# Nanobody variants against pyocin activator protein PrtN

The target is pyocin activator protein PrtN from Pseudomonadota.

Target sequence: MVFPRYVNLEQARNVLAENGIELSHRQLKRAADLDAHGKRKLPFFVDPIDGRLKIDQHLLVDLYKSCQIDAQNNAHINAQSLKGTFDRKA

Starting nanobody, numbered sequentially rather than by an antibody scheme: EVQLVESGGGLVQPGGSLTLSCAASGFTFGNYVMAWYRQAPGKKRELVAAISLRGYAGYMDSVKGRFTISRDNAKNSVYLQMNSLRAEDTAVYYCARFNLMPPGGESWGQGTLVTVSS

In silico complex, binder last:
């Protein structure tokens, strides 16, 4: 099965799950949405045709892999910061 | 020590073009997602574009289609080609390793000023 290069939020969640990263829709949307200052933490963009948030699926995987490399090299702090960004507070 | 040196900024008219460059040292450049950020006066620093270690790129809505990020791992360099510049692109531009949490202690270069003015 060939996946499209750009993925929406649900597809992005599935791509992450296939790489062992389990996020809820809300957790991923919070990281992809504009914050209070109008900025995004992840480089999603709004598709001008369908109005949905999209990201390159390979970039998404590489962003996470880069954070895992940092955690291994630095022991603890970057993994917790990345996890805290994506965790929905219960 | 991590060093990031931005260059290529300047004054341009709306519709003009600039290419920014960033020379990196002090870390294994090819292992990192690299990014350009910008900060306009009185605003928070914002992500503009990111490029993965494998060359996959992502952009903010406002620059997508006008800006192109690229990297040369052999030269430890990252670039930002900016076309169709607008007044709202006026900012100091910084290159950095991509981070989800803006670092209080992460090294930033001095930045390079881009002024778009008619």
């Amino acid at each position: 099965m060939v996946f499209p290069r750009y993925v929406n939020l649900e597809q992005a969640r599935n791509v992450l799950a296939e790489n062992g990263i389990e996020l809820s829709h809300r957790q991923l949307k919070r990281a992809a949405d504009l914050d209070a200052h109008g900025k995004r933490k992840l480089p999603f963009f709004v598709d001008p045709i369908d109005g949905r948030l999209k990201i390159d699926q390979h970039l998404l995987v590489d962003l996470y892999k880069s954070c895992q490399i940092d955690a291994q090299n630095n022991a603890h702090i970057n993994a917790q910061s990345l996890k805290g960004t994506f965790d929905r507070k219960a | 020590e991590v060093q990031l040196v931005e260059s290529g900024g300047g004054l341009v008219q709306p519709g003009g073009s600039l290419t920014l460059s960033c020379a990196a040292s002090g870390f294994t450049f090819g292992n990192y997602v690299m990014a350009w950020y910008r900060q306009a006066p009185g605003k928070k620093r914002e992500l503009v574009a990111a490029i993965s270690l494998r060359g996959y790129a992502g952009y903010m809505d406002s620059v997508k289609g006008r800006f192109t990020i690229s990297r040369d791992n052999a030269k430890n360099s990252v670039y930002l080609q900016m076309n169709s510049l607008r007044a709202e692109d006026t900012a100091v531009y910084y290159c950095a390793r991509f981070n989800l949490m803006p670092p209080g202690g992460e090294s930033w270069g001095q930045g390079t000023l881009v002024t778009v003015s008619s």

All structures and mutation effects here come from computation, not from experimental measurement.

## Trial 1: Y32D

What happens when the binder's CDR1 Tyr32 becomes aspartate?

Result: The variant underperforms the starting design in silico. Tyr32 only grazes the target's Ser66, Asp70 and Asn73, and the variant cannot be placed reliably. A negative charge near Asp70 may be repelled.

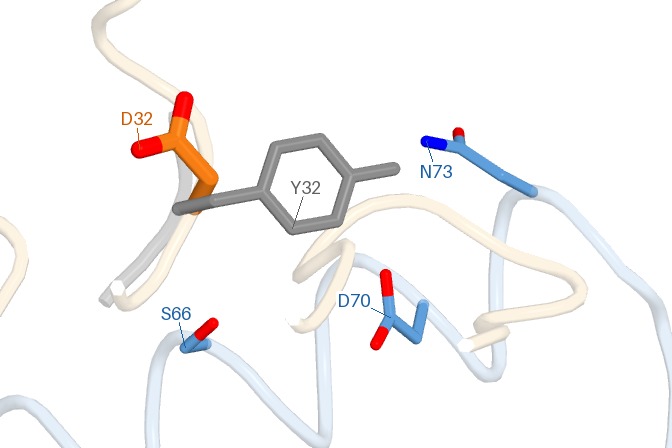
Y32D overlaid on the earlier pose near target Ser66, Asp70 and Asn73, with the old side chain gray, the new one orange and target residues blue. The close-ups each come from a single predicted structure, whose polar contacts are dashed; the description keeps to bonds found in a majority of the models.

## Trial 2: S52V

How does valine fare in place of Ser52 in CDR2?

Result: It underperforms, so the starting design remains the current lead. Ser52 rests against target Asp62 and hydrogen-bonds to it. No dependable model of the variant emerges, but losing the hydroxyl is a plausible cause.

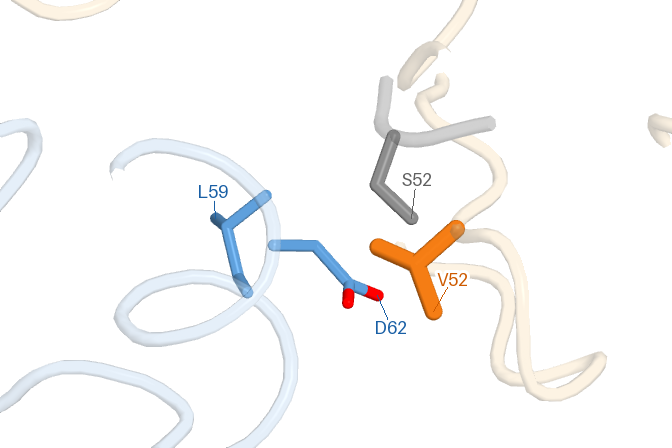
S52V beside target Leu59 and Asp62.

## Trial 3: G58D

What follows from giving CDR2 Gly58 an acidic side chain?

Result: In silico, the mutant underperforms the current lead. Gly58 lies just within reach of target Pro43 and Leu59. The mutant's arrangement is uncertain, though added bulk and charge probably suit these nonpolar neighbours poorly.

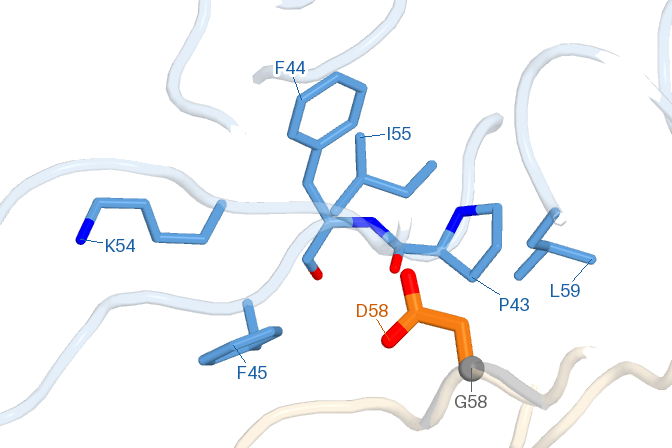
G58D overlaid on the earlier pose, with target Pro43, Phe45 and Leu59.

## Trial 4: Y56A

What is the effect of trimming CDR2 Tyr56 to alanine?

Result: The trimmed design underperforms. Tyr56 lies against target Asp56, His58 and Leu59, a surface that a methyl group presumably cannot cover. The alanine's own contacts are unresolved.

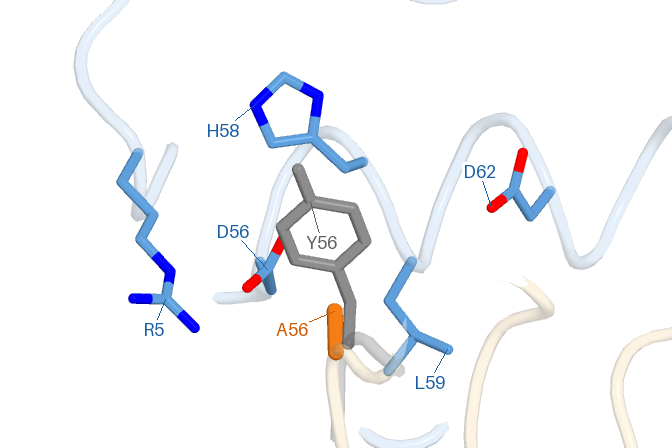
Y56A with target Asp56, His58 and Leu59.

## Trial 5: S52K

How does lysine compare with serine at CDR2 position 52?

Result: Lysine underperforms in silico. It could in principle pair with target Asp62, serine's hydrogen-bond partner, but no trustworthy complex is predicted. Together with S52V, this suggests that the site needs a residue both small and polar.

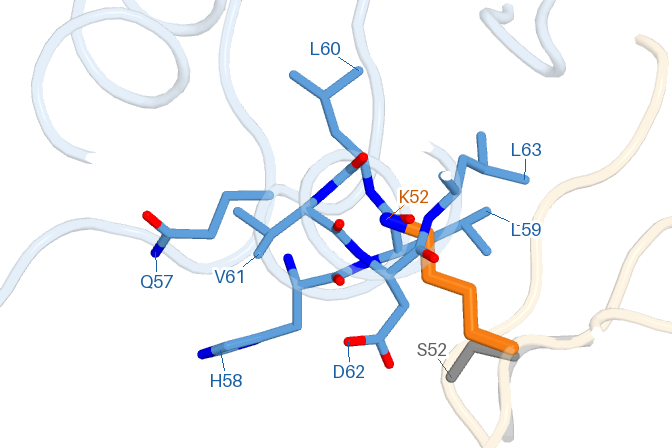
S52K overlaid on the earlier pose, near target His58, Leu59 and Asp62.

## Trial 6: L100F

What happens when CDR3 Leu100 becomes phenylalanine?

Result: The variant roughly ties with the current lead and is not kept. Leucine contacts target Lys41 and Leu42, whereas phenylalanine contacts Leu42, Tyr64 and Cys67. The binder's Asn99 and Met101 also gain contact with Cys67. Either hydrophobic side chain seems acceptable, and the added contacts bring no net predicted benefit.

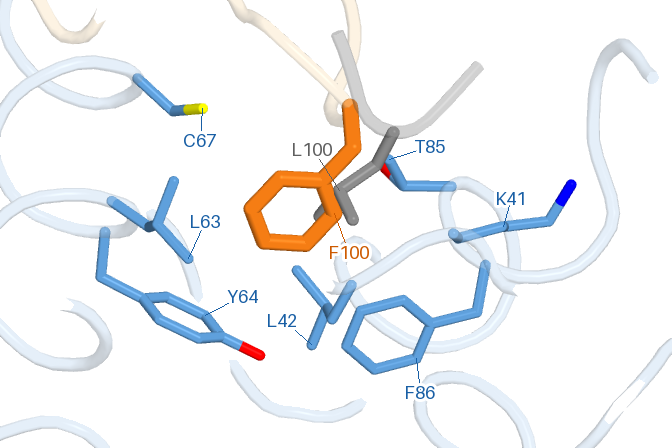
L100F among target Lys41, Leu42, Tyr64 and Cys67.

## Trial 7: V33Q

How does the design respond to glutamine in place of CDR1 Val33?

Result: It underperforms the current lead. Valine sits against Asp62, Leu63 and Ser66 on a target helix. The longer, polar glutamine may crowd that helix, although its placement cannot be established.

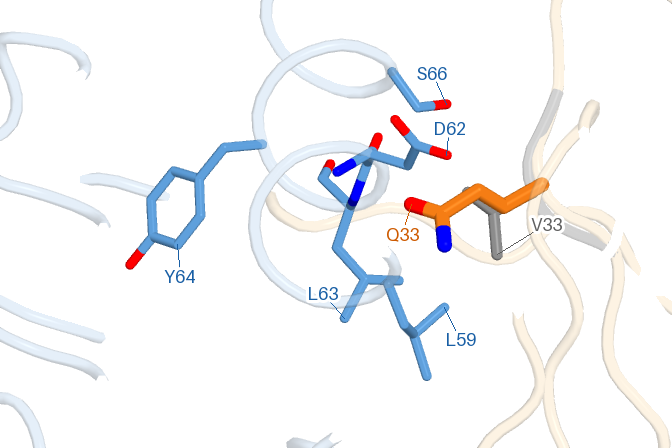
V33Q overlaid on the earlier pose, facing target Asp62, Leu63 and Ser66.

## Trial 8: R54Y

What does exchanging CDR2 Arg54 for tyrosine do?

Result: With tyrosine, the design underperforms in silico. Arg54 forms a salt bridge with target Asp62, which a neutral ring cannot reproduce. That loss is the likely cause, though there is no reliable structure of the variant.

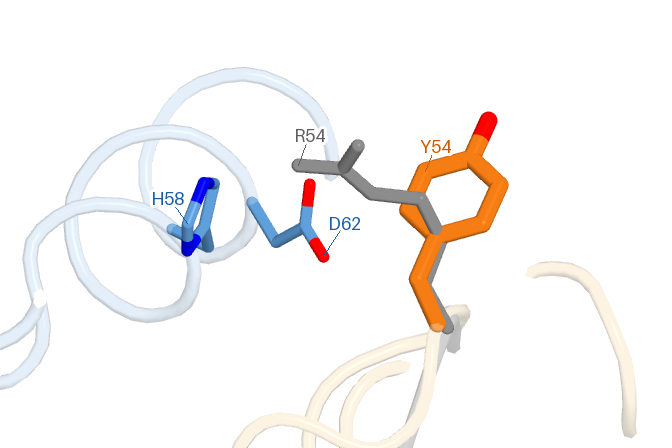
R54Y overlaid on the earlier pose, with target His58 and Asp62.

## Trial 9: R54L

And what does leucine do at the same position?

Result: This mutation also underperforms. Leucine cannot form the salt bridge to target Asp62, and the pose is again uncertain. The aromatic and aliphatic replacements together suggest that arginine's charge matters.

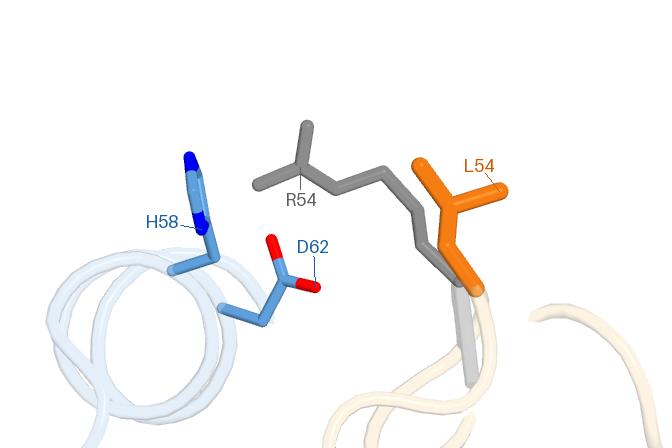
R54L overlaid on the earlier pose, beside target His58 and Asp62.

## Trial 10: V33A

How does alanine compare with valine at CDR1 position 33?

Result: Alanine outperforms it in silico by a wide margin, and V33A becomes the current lead. Valine packs against target Asp62, Leu63 and Ser66, while alanine keeps the Leu63 contact and makes a backbone hydrogen bond to Ser66. Elsewhere, binder Tyr56 loses touch with target Asp56. A smaller side chain may let CDR1 settle closer to the helix, which also fits the glutamine result.

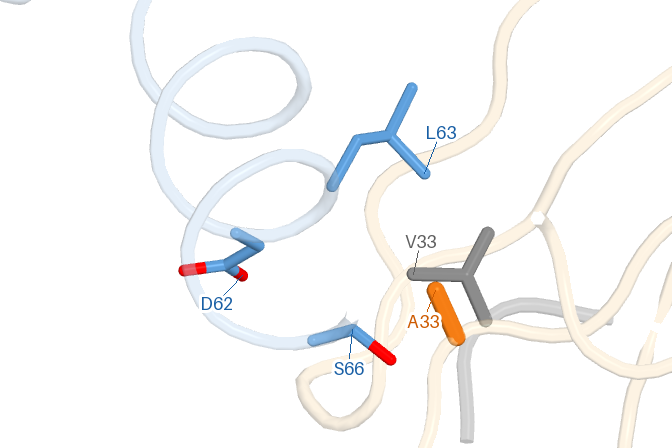
V33A facing target Asp62, Leu63 and Ser66.

## Trial 11: N99F

With V33A in place, what happens when CDR3 Asn99 becomes phenylalanine?

Result: The variant greatly underperforms the current lead. Asn99 only brushes target Cys67 and Asp70, and the variant has no dependable pose, so the contacts do not explain the drop. The ring might crowd the helix or reshape the loop.

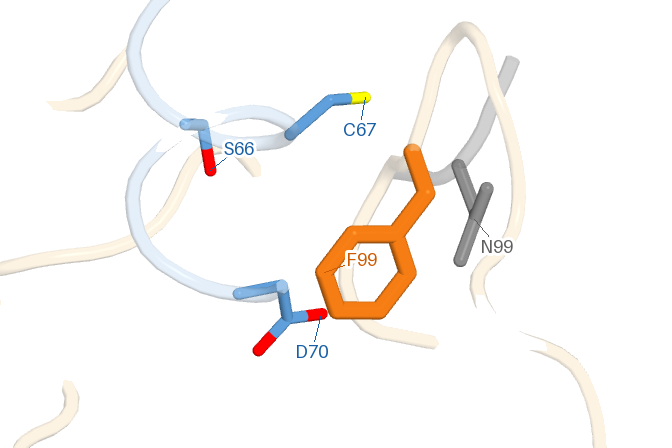
N99F overlaid on the earlier pose, near target Ser66, Cys67 and Asp70.

## Trial 12: R97K

What comes of swapping CDR3 Arg97 for lysine?

Result: Lysine underperforms by a large margin. In the current lead, Arg97 forms a salt bridge with target Asp70. The variant's geometry is unresolved, but since the charge is preserved, arginine's reach or forked guanidinium group may be what counts.

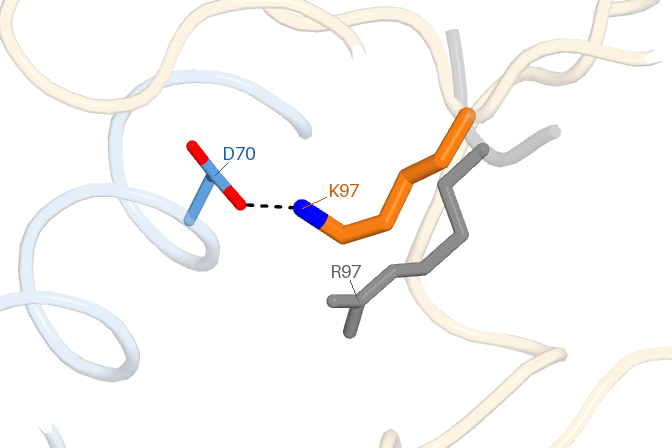
R97K with target Asp70.

## Trial 13: L100P

How does proline fare in place of CDR3 Leu100?

Result: It underperforms in silico. Leucine now contacts target Lys41, Leu42, Tyr64 and Cys67, and proline retains only Lys41 and Cys67. Binder Tyr32 loses its packing against target Asp70 and its hydrogen bond to Asn73, and binder Arg97 loses its salt bridge to Asp70. A new hydrogen bond from binder Lys44 to target His37 apparently does not compensate. Proline's constrained backbone may shift CDR3 and its neighbours.

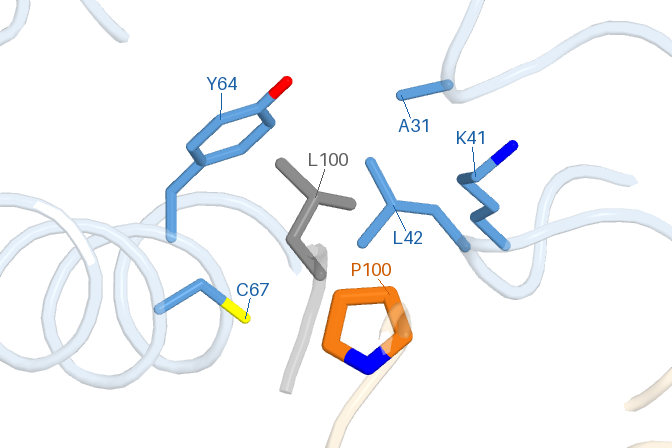
L100P among target Lys41, Leu42, Tyr64 and Cys67.

## Trial 14: Y56M

What is the effect of methionine at CDR2 position 56?

Result: The mutant heavily underperforms the current lead. Tyr56 rests on target His58 and Leu59, while methionine's contacts cannot be modelled with confidence. Taken with Y56A, this points to a preference for tyrosine's broad, rigid ring.

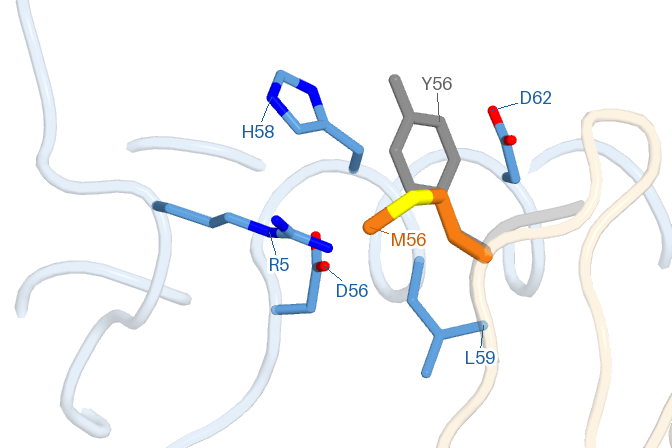
Y56M overlaid on the earlier pose, with target Asp56, His58 and Leu59.

## Trial 15: L53N

What happens when CDR2 Leu53 becomes asparagine?

Result: The variant outperforms in silico, making V33A/L53N the current lead. Leucine presses against target Asp62, whereas asparagine scarcely reaches it. The binder's framework Asp61 also loses its salt bridge to target Arg40. The contacts therefore do not explain the gain, though a polar residue may be more comfortable beside a carboxylate.

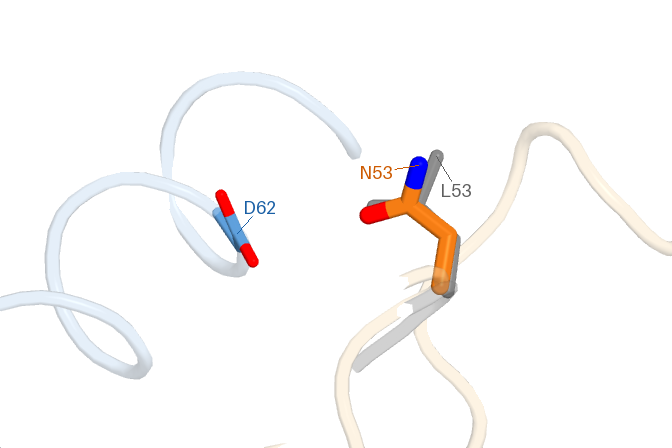
L53N beside target Asp62.

## Trial 16: L100P

How does proline at CDR3 position 100 behave alongside V33A/L53N?

Result: Here too it underperforms. Leucine contacts target Leu42, Tyr64 and Cys67, but proline reaches only Cys67. Contacts from binder Ala50 to target Leu63 and from binder Phe98 to target Cys67 also disappear. Proline seems too short or too rigid for a patch that accepts leucine or phenylalanine.

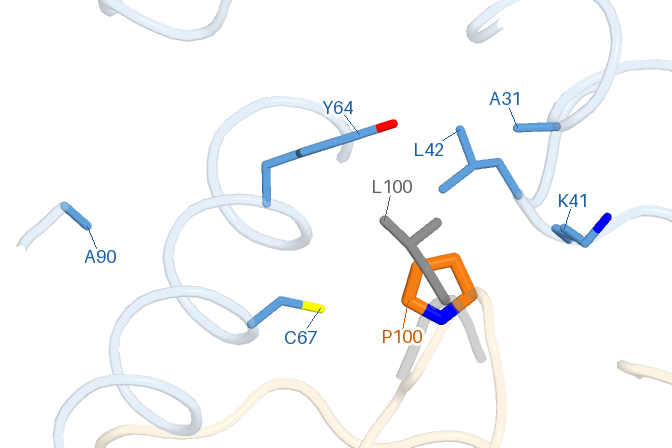
L100P near target Leu42, Tyr64 and Cys67.

## The best design and what PrtN wants

The best design overall is V33A/L53N. It far outperforms the starting design in silico, and its interface is predicted with moderate confidence.

Final sequence: EVQLVESGGGLVQPGGSLTLSCAASGFTFGNYAMAWYRQAPGKKRELVAAISNRGYAGYMDSVKGRFTISRDNAKNSVYLQMNSLRAEDTAVYYCARFNLMPPGGESWGQGTLVTVSS

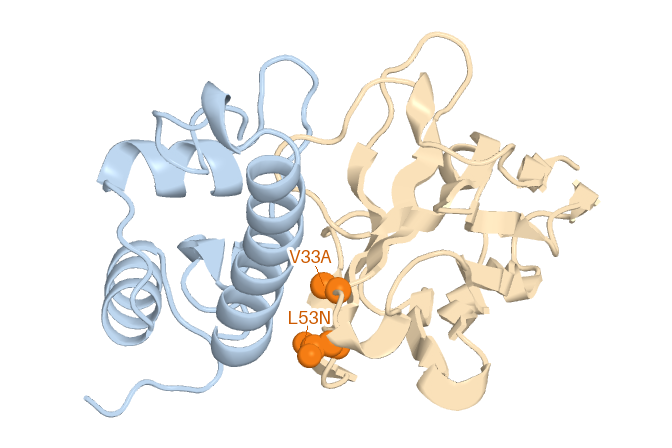
The final complex, with the target pale blue, the binder pale orange and the side chains changed by V33A/L53N as orange spheres.

The predictions favor a binder that meets the acidic residues of the target helix with well-matched polar partners. Target Asp62 takes a small hydroxyl from binder Ser52 and a positive charge from Arg54. Target Asp70 pairs with binder Arg97 and lies against binder Tyr32, which also hydrogen-bonds to target Asn73.

For packing, the models favor tyrosine at binder position 56, over target His58 and Leu59, and a sizeable hydrophobic residue at 100, against target Leu42, Tyr64 and Cys67. They prefer a small alanine at 33 and asparagine over leucine at 53. Binder Phe98 and framework residues such as Glu46, Leu47 and Asp61 also make contacts, but no trial varies them.

The predictions disfavor replacing the binder's Ser52, Arg54, Tyr56 or Arg97, even with lysine at 97. They also argue against aspartate at 32 or 58, glutamine at 33, phenylalanine at 99 and proline at 100.